The target was the toxin HicA from the Microgenomates group, possibly a single domain of it: MPKLPQVKPKELVRLLEKRGFVARKTKSGHVFFQHPGGRTTIVSIHNKPLAKGTLSGILKQTGISVDELIDEI

The starting design was a minibinder of 92 residues: GVEEYISEEEYEKIADEIKELAEDLAEFLVEEGGSPEKIEHYENLLFDAAKKVLEDEFEDLSEEEIEEIAKEIMKEARKIFEKAYEKLKKEQ

Modelled complex:
């Protein structure tokens, strides 16, 4: 691999902001992320690591590679 | 039904979370100019969010079970999203 690491939501939020995604907080505990180029994703904020499927889906939606993720955490 | 996979209490808690998110997304869509063409996109984001919450909460569920539960949640959440969107759009 690069193997998908265990990533908590707040760690992913930090990476998304570094990559130019703009956060919009919600009343529901989710953060809505938009990139000027049109890519979007939603991240649920909790203290547990994200499930692999959840993390993988977010990476696909945002265009962030597994290597980029690993370099930043 | 979906109660075979998770308890009614667990279902209602997650469903309520997604319904609240639906209202938040309606506000965001109106802020972007209230484009009806983006309704499906936002509903897809909402559906994906429901699946993500279920994946994060329940390690034992298959992809098919998660999708089935998320589809059930979306029956109500989609209506809430569209109703909230129409209400807020009218208020502008």
């Amino acid at each position: 691999m690069p193997k998908l690491p265990q990533v908590k939501p707040k760690e992913l939020v930090r990476l998304l902001e570094k990559r130019g995604f703009v956060a919009r907080k919600t009343k529901s505990g989710h953060v809505f992320f938009q990139h000027p180029g049109g890519r979007t994703t939603i991240v649920s904020i909790h203290n547990k690591p994200l499930a692999k499927g959840t993390l993988s889906g977010i990476l696909k939606q945002t265009g962030i590679s597994v290597d980029e993720l690993i370099d930043e955490i | 039904g979906v109660e075979e996979y998770i308890s009614e209490e667990e279902y209602e808690k997650i469903a309520d979370e997604i319904k609240e998110l639906a209202e938040d997304l309606a506000e965001f869509l109106v802020e972007e100019g209230g484009s009806p063409e983006k309704i499906e996109h936002y509903e897809n984001l909402l559906f994906d969010a429901a699946k993500k919450v279920l994946e994060d909460e329940f390690e034992d569920l298959s992809e098919e079970e998660i999708e089935e539960i998320a589809k059930e949640i979306m029956k109500e959440a989609r209506k809430i999203f569209e109703k909230a969107y129409e209400k807020l759009k009218k208020e502008q």

The site centred on the target's strands, which presented hydrophobic F32 and I42 among R24, H30, Q34, T40 and S44. Around them lay a loop carrying T26, K27 and S28, another carrying H46, K48, L50 and A51, and the helical residues G53, T54 and Q61. The binder met this surface with its first two helices. All structures and binding effects described here were computed, and none was measured in a laboratory. Each candidate was built from the baseline, the best design up to that point, and compared with it.

The edit E17→Y, in the binder's first helix, was predicted to make a much poorer binder. The glutamate had rested against the target's H30 and hydrogen-bonded to it. With tyrosine, the complex could not be modelled reliably, so there were no new contacts to interpret. A bulky neutral ring may have been an unsuitable partner for the histidine, and E17 stayed.

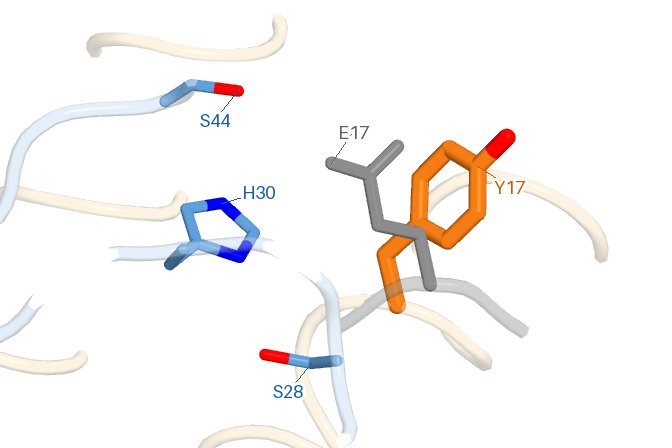
E17→Y is shown with the target's S28, H30 and S44, with the old side chain in gray, the new one in orange and target residues in blue. Dashes in these pictures mark polar contacts in a single prediction; the text counts only contacts that most of the models share.

Under E32→D, further along the same helix, predicted binding improved. Glutamate had hydrogen-bonded to the target's Q34, whereas aspartate formed a salt bridge with the target's R24. Shortening the side chain by a methylene keeps its charge, and here it apparently placed that charge better for the arginine. This candidate became the baseline.

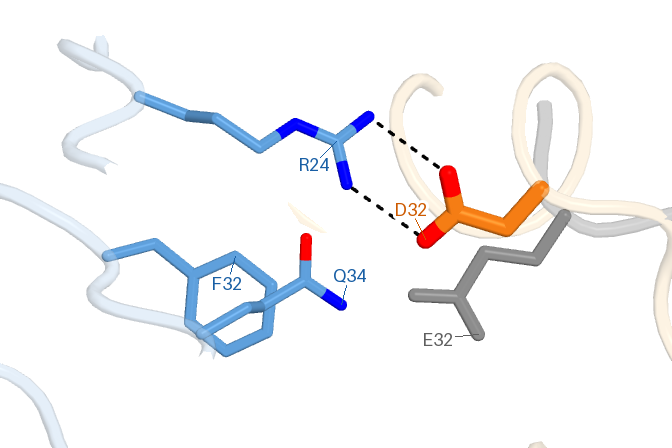
E32→D is shown with the target's R24, F32 and Q34.

The binder with E55→S, in the second helix, was expected to bind about as avidly as the baseline. Glutamate had lain against the target's G53, while serine only grazed the target's A51 and T54. The negative charge therefore seemed dispensable, though a small polar replacement offered no advantage. The baseline kept E55.

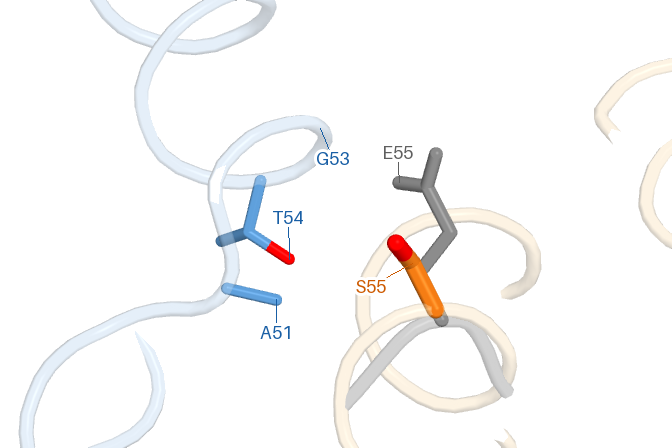
E55→S is shown with the target's A51, G53 and T54.

For the candidate carrying E31→W, in the first helix, the computed association was less favorable than the baseline's. The salt bridge to the target's R24 gave way to contact between tryptophan and that arginine, and a new salt bridge appeared between the binder's E57 and the target's K48. Aromatic rings can pair well with arginine, but this one apparently did not make up for the lost charge pairing. The edit was dropped.

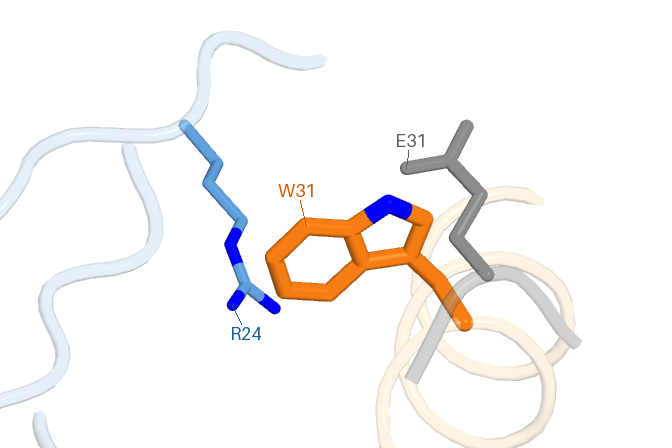
E31→W is shown with the target's R24.

Against the baseline, L45→A in the second helix left predicted binding essentially unchanged. Leucine had covered the target's F32 and T40, and alanine merely brushed the target's I42. Removing that much hydrophobic contact might have been expected to cost something, and the contacts did not explain why it was tolerated. With no gain from the edit, L45 remained.

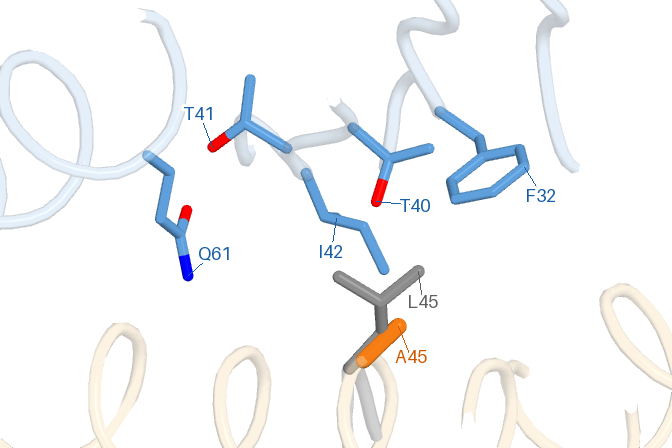
L45→A is shown with the target's F32, T40, T41, I42 and Q61.

Modelled binding was impaired by D32→S. The salt bridge to the target's R24 disappeared, and serine found no lasting partner. Elsewhere, the binder's D24 lost its hydrogen bond to the backbone of the target's S28, the binder's E27 lost its salt bridge to the target's K27, and the binder's L45 left the target's F32. Together with the glutamate result, this suggested that the position needed both a negative charge and a suitable length. D32 was retained.

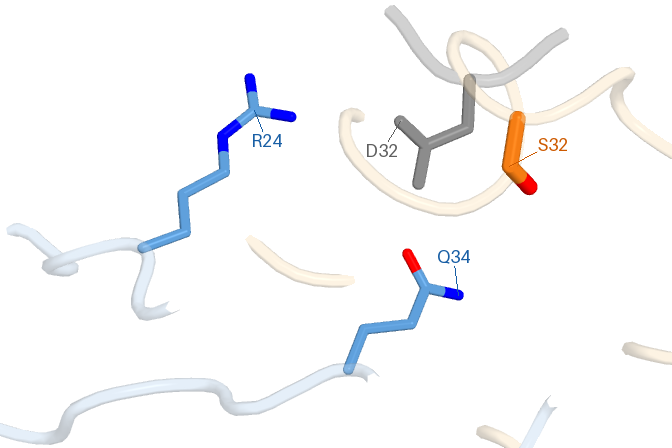
D32→S is shown with the target's R24 and Q34.

The binder with both I39→K and K52→N, in the second helix, was predicted to bind more avidly than the baseline. Position 39 made no persistent target contact before or after. K52 had hydrogen-bonded to the target's T41 and Q61 and to the backbone of its I42. Asparagine gave these up, but kept the contact with the target's T54 and the hydrogen bond to it from the binder's backbone. The binder's L45 also gained contact with the target's I42.

A shorter residue at 52 may have let the helix settle differently, but neither edit was tested alone, so neither could take the credit. Both entered the baseline.

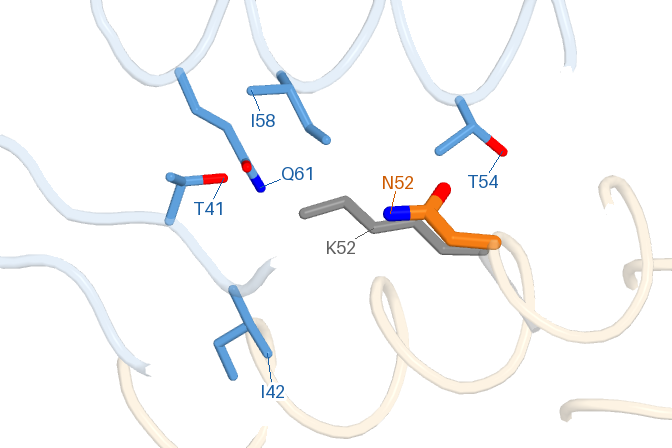
K52→N is shown with the target's T41, I42, T54, I58 and Q61.

With L21→R in the first helix and E55→A in the second, the computed association was strongly disfavored relative to the baseline. L21 had leaned on the target's H30, while E55 had touched the target's A51 and G53 and hydrogen-bonded to the G53 backbone. The candidate yielded no trustworthy binding arrangement. Since serine had been tolerated at 55, a long, charged arginine in place of leucine was the likelier cause, although the pair could not be separated. Neither edit was kept.

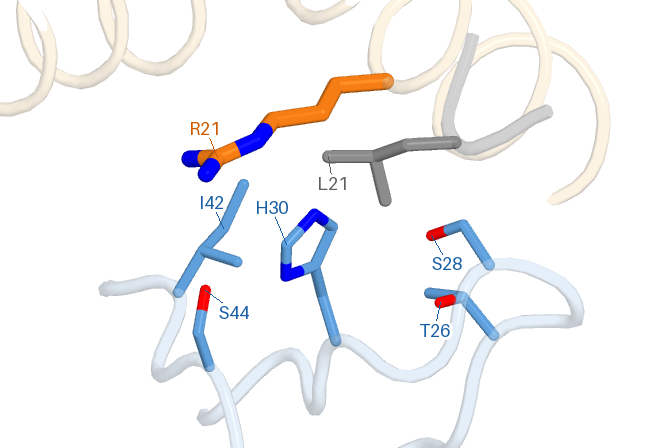
L21→R is shown with the target's T26, S28, H30, I42 and S44.

The edit F28→W, in the first helix, was predicted to leave a far poorer binder. Phenylalanine had sat against the target's R24, T26 and F32, and tryptophan kept these contacts while also reaching the target's K25. However, the binder's D24 lost its hydrogen bonds to the target's T26 and S28. The larger ring may have disturbed the fit against that loop, a reminder that touching more of a target need not help. F28 stayed.

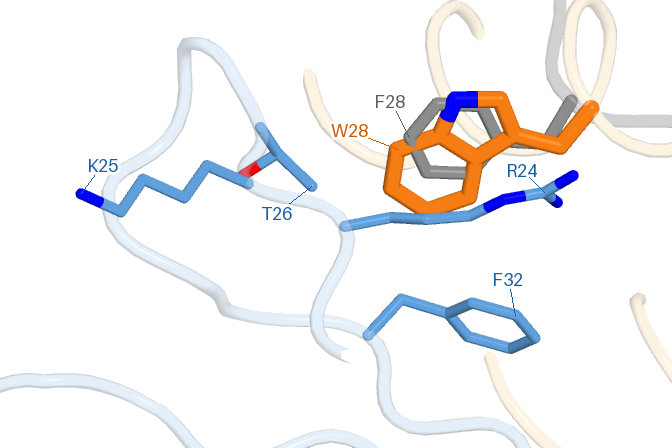
F28→W is shown with the target's R24, K25, T26 and F32.

Under L21→A, predicted binding was severely impaired. Where leucine had rested on the target's H30, alanine made only glancing contact with H30 and S28. The binder's L25 and L45 both lost contact with the target's I42 as well. Leucine thus seemed to support the surrounding hydrophobic interface, a role that neither a methyl group nor, possibly, the earlier arginine could fill. The baseline kept L21.

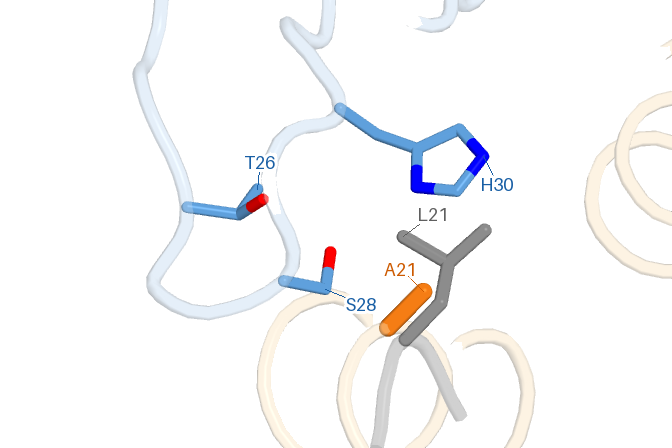
L21→A is shown with the target's T26, S28 and H30.

The binder with D56→M, in the second helix, was expected to bind less avidly than the baseline. Aspartate had hydrogen-bonded to the target's H46 and T54 and to the backbone of its A51. Methionine, lacking a carboxylate, simply lay against the target's H46 and K48. Other contacts shifted too: the binder's L21 reached the target's T26, its E17 no longer rested on the target's H30, and the hydrogen bonds to the target's T54 rearranged. Nonpolar contact apparently could not replace the polar network, and D56 remained.

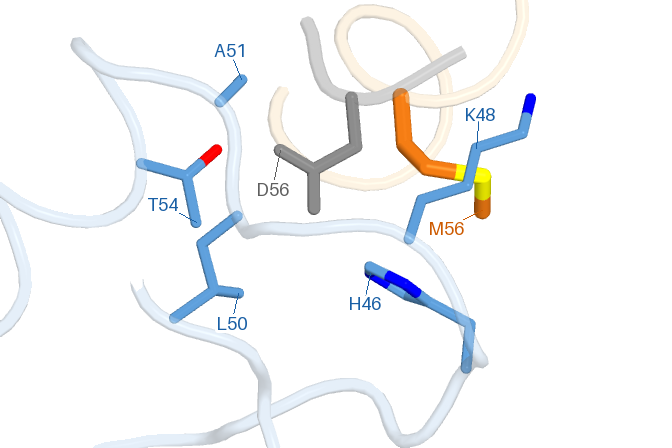
D56→M is shown with the target's H46, K48, L50, A51 and T54.

For the candidate carrying V53→A, also in the second helix, the modelled association was much less favorable than the baseline's. Valine had only skimmed the target's H30 and S44, and alanine had no consistent target contact. The binder's Y42 also lost a hydrogen bond to the target's Q34. These changes hardly accounted for so large an effect, though valine may have filled space that steadied the binder's helices. The edit was discarded.

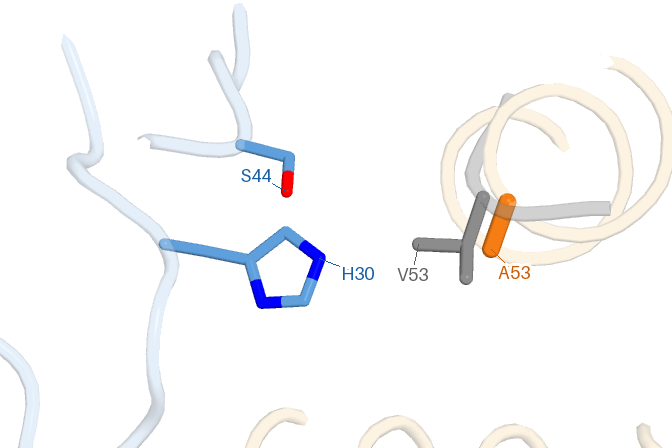
V53→A is shown with the target's H30 and S44.

Against the baseline, E57→Y in the second helix was predicted to give a poorer binder. Glutamate had formed a salt bridge with the target's K48, which tyrosine scarcely reached. As at position 31, an aromatic ring seemed an inadequate substitute for an acid facing a basic residue. E57 was retained.

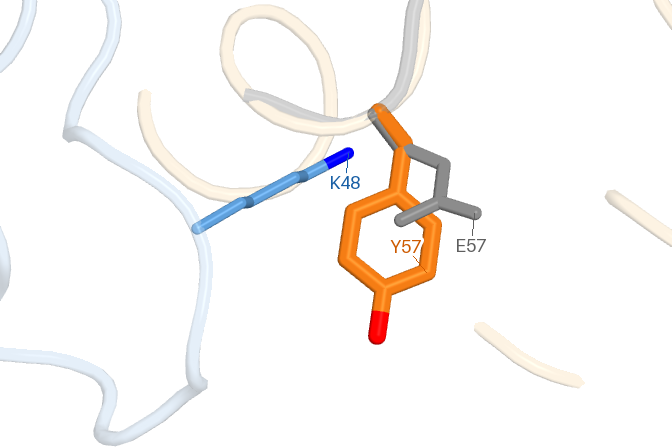
E57→Y is shown with the target's K48.

Computed binding improved under D24→S, in the first helix. Aspartate had hydrogen-bonded to the target's T26 and S28 and to the backbone of K27 and S28. Serine kept only the contact with T26 and the bond to the K27 backbone, while the binder's L21 gained contact with T26. Burying a carboxylate costs favorable interactions with water, so a small neutral residue may have fitted this loop more cheaply despite the lost bonds. S24 joined the baseline.

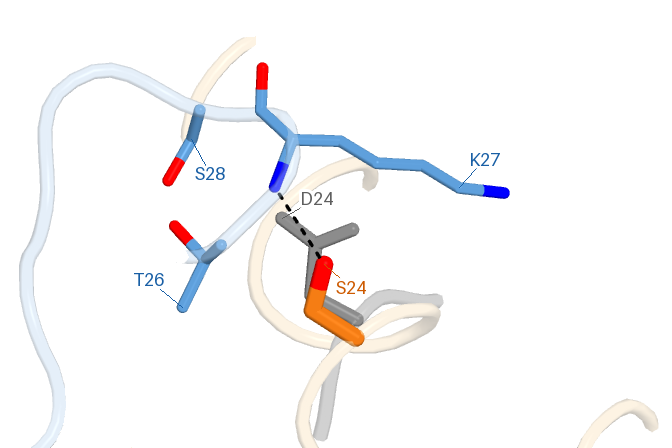
D24→S is shown with the target's T26, K27 and S28.

The binder with E55→M was predicted to bind more avidly than the baseline. Methionine gave up glutamate's contact with the target's A51 and its hydrogen bond to the backbone of G53, but still lay against that glycine. The binder's D56 also gained contact with the target's L50. Glycine leaves its backbone exposed, and a long nonpolar side chain may have covered it better than either glutamate or the short serine. M55 was carried forward.

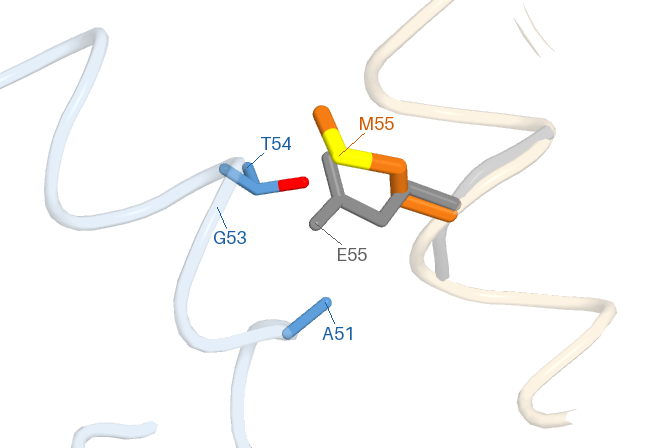
E55→M is shown with the target's A51, G53 and T54.

With N52→T, the modelled association was strongly disfavored relative to the baseline. Threonine still touched the target's T54, but the hydrogen bond from the binder's backbone to T54 was lost, as was the contact between the binder's D56 and the target's L50. Lysine and asparagine had both preserved that backbone bond. Unlike them, threonine branches close to the backbone, which may have distorted the local fit. N52 stayed.

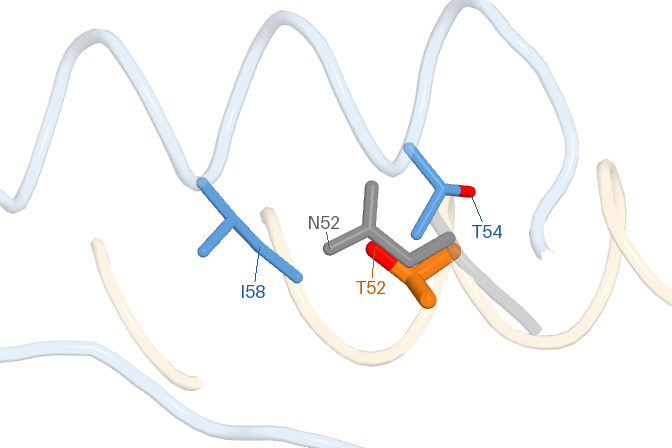
N52→T is shown with the target's T54 and I58.

The best design overall combined D24→S, E32→D, I39→K, K52→N and E55→M. It was predicted to bind far better than the starting design, and its interface was modelled with confidence.

Its sequence was: GVEEYISEEEYEKIADEIKELAESLAEFLVEDGGSPEKKEHYENLLFDAAKNVLMDEFEDLSEEEIEEIAKEIMKEARKIFEKAYEKLKKEQ

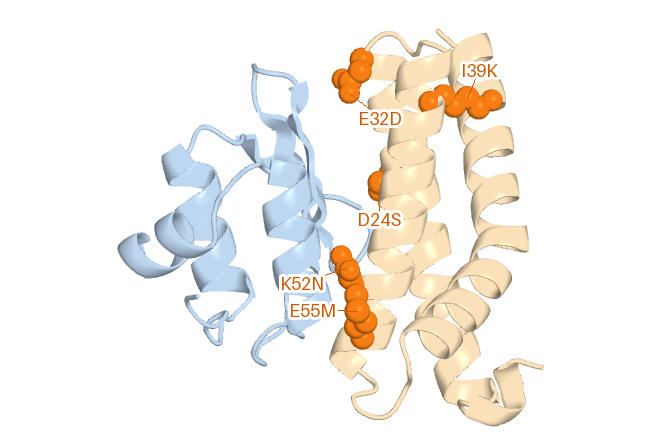
The whole final complex is shown with the target in pale blue, the binder in pale orange and the side chains that differ from the start as orange spheres.

The predictions favored a closely fitted hydrophobic centre, with the binder's L21, L25 and F28 covering the target's T26, H30, F32 and I42, and valine kept at binder position 53. The binder's L45 also lay in this centre but tolerated alanine. Around it, they favored acids facing basic or hydrogen-bonding target residues: the binder's E17 at H30, E31 and D32 at R24, D56 at H46 and T54, and E57 at K48. They also preferred a small neutral serine at binder position 24 beside the target's T26 loop, methionine at 55 over the target's G53, and asparagine at 52, introduced together with K39, against the target's T54.

The changes to avoid, by the same predictions, were shrinking the binder's L21 or V53, enlarging its F28, placing threonine at 52, and trading the acids at 17, 31, 32, 56 or 57 for the neutral side chains tried there.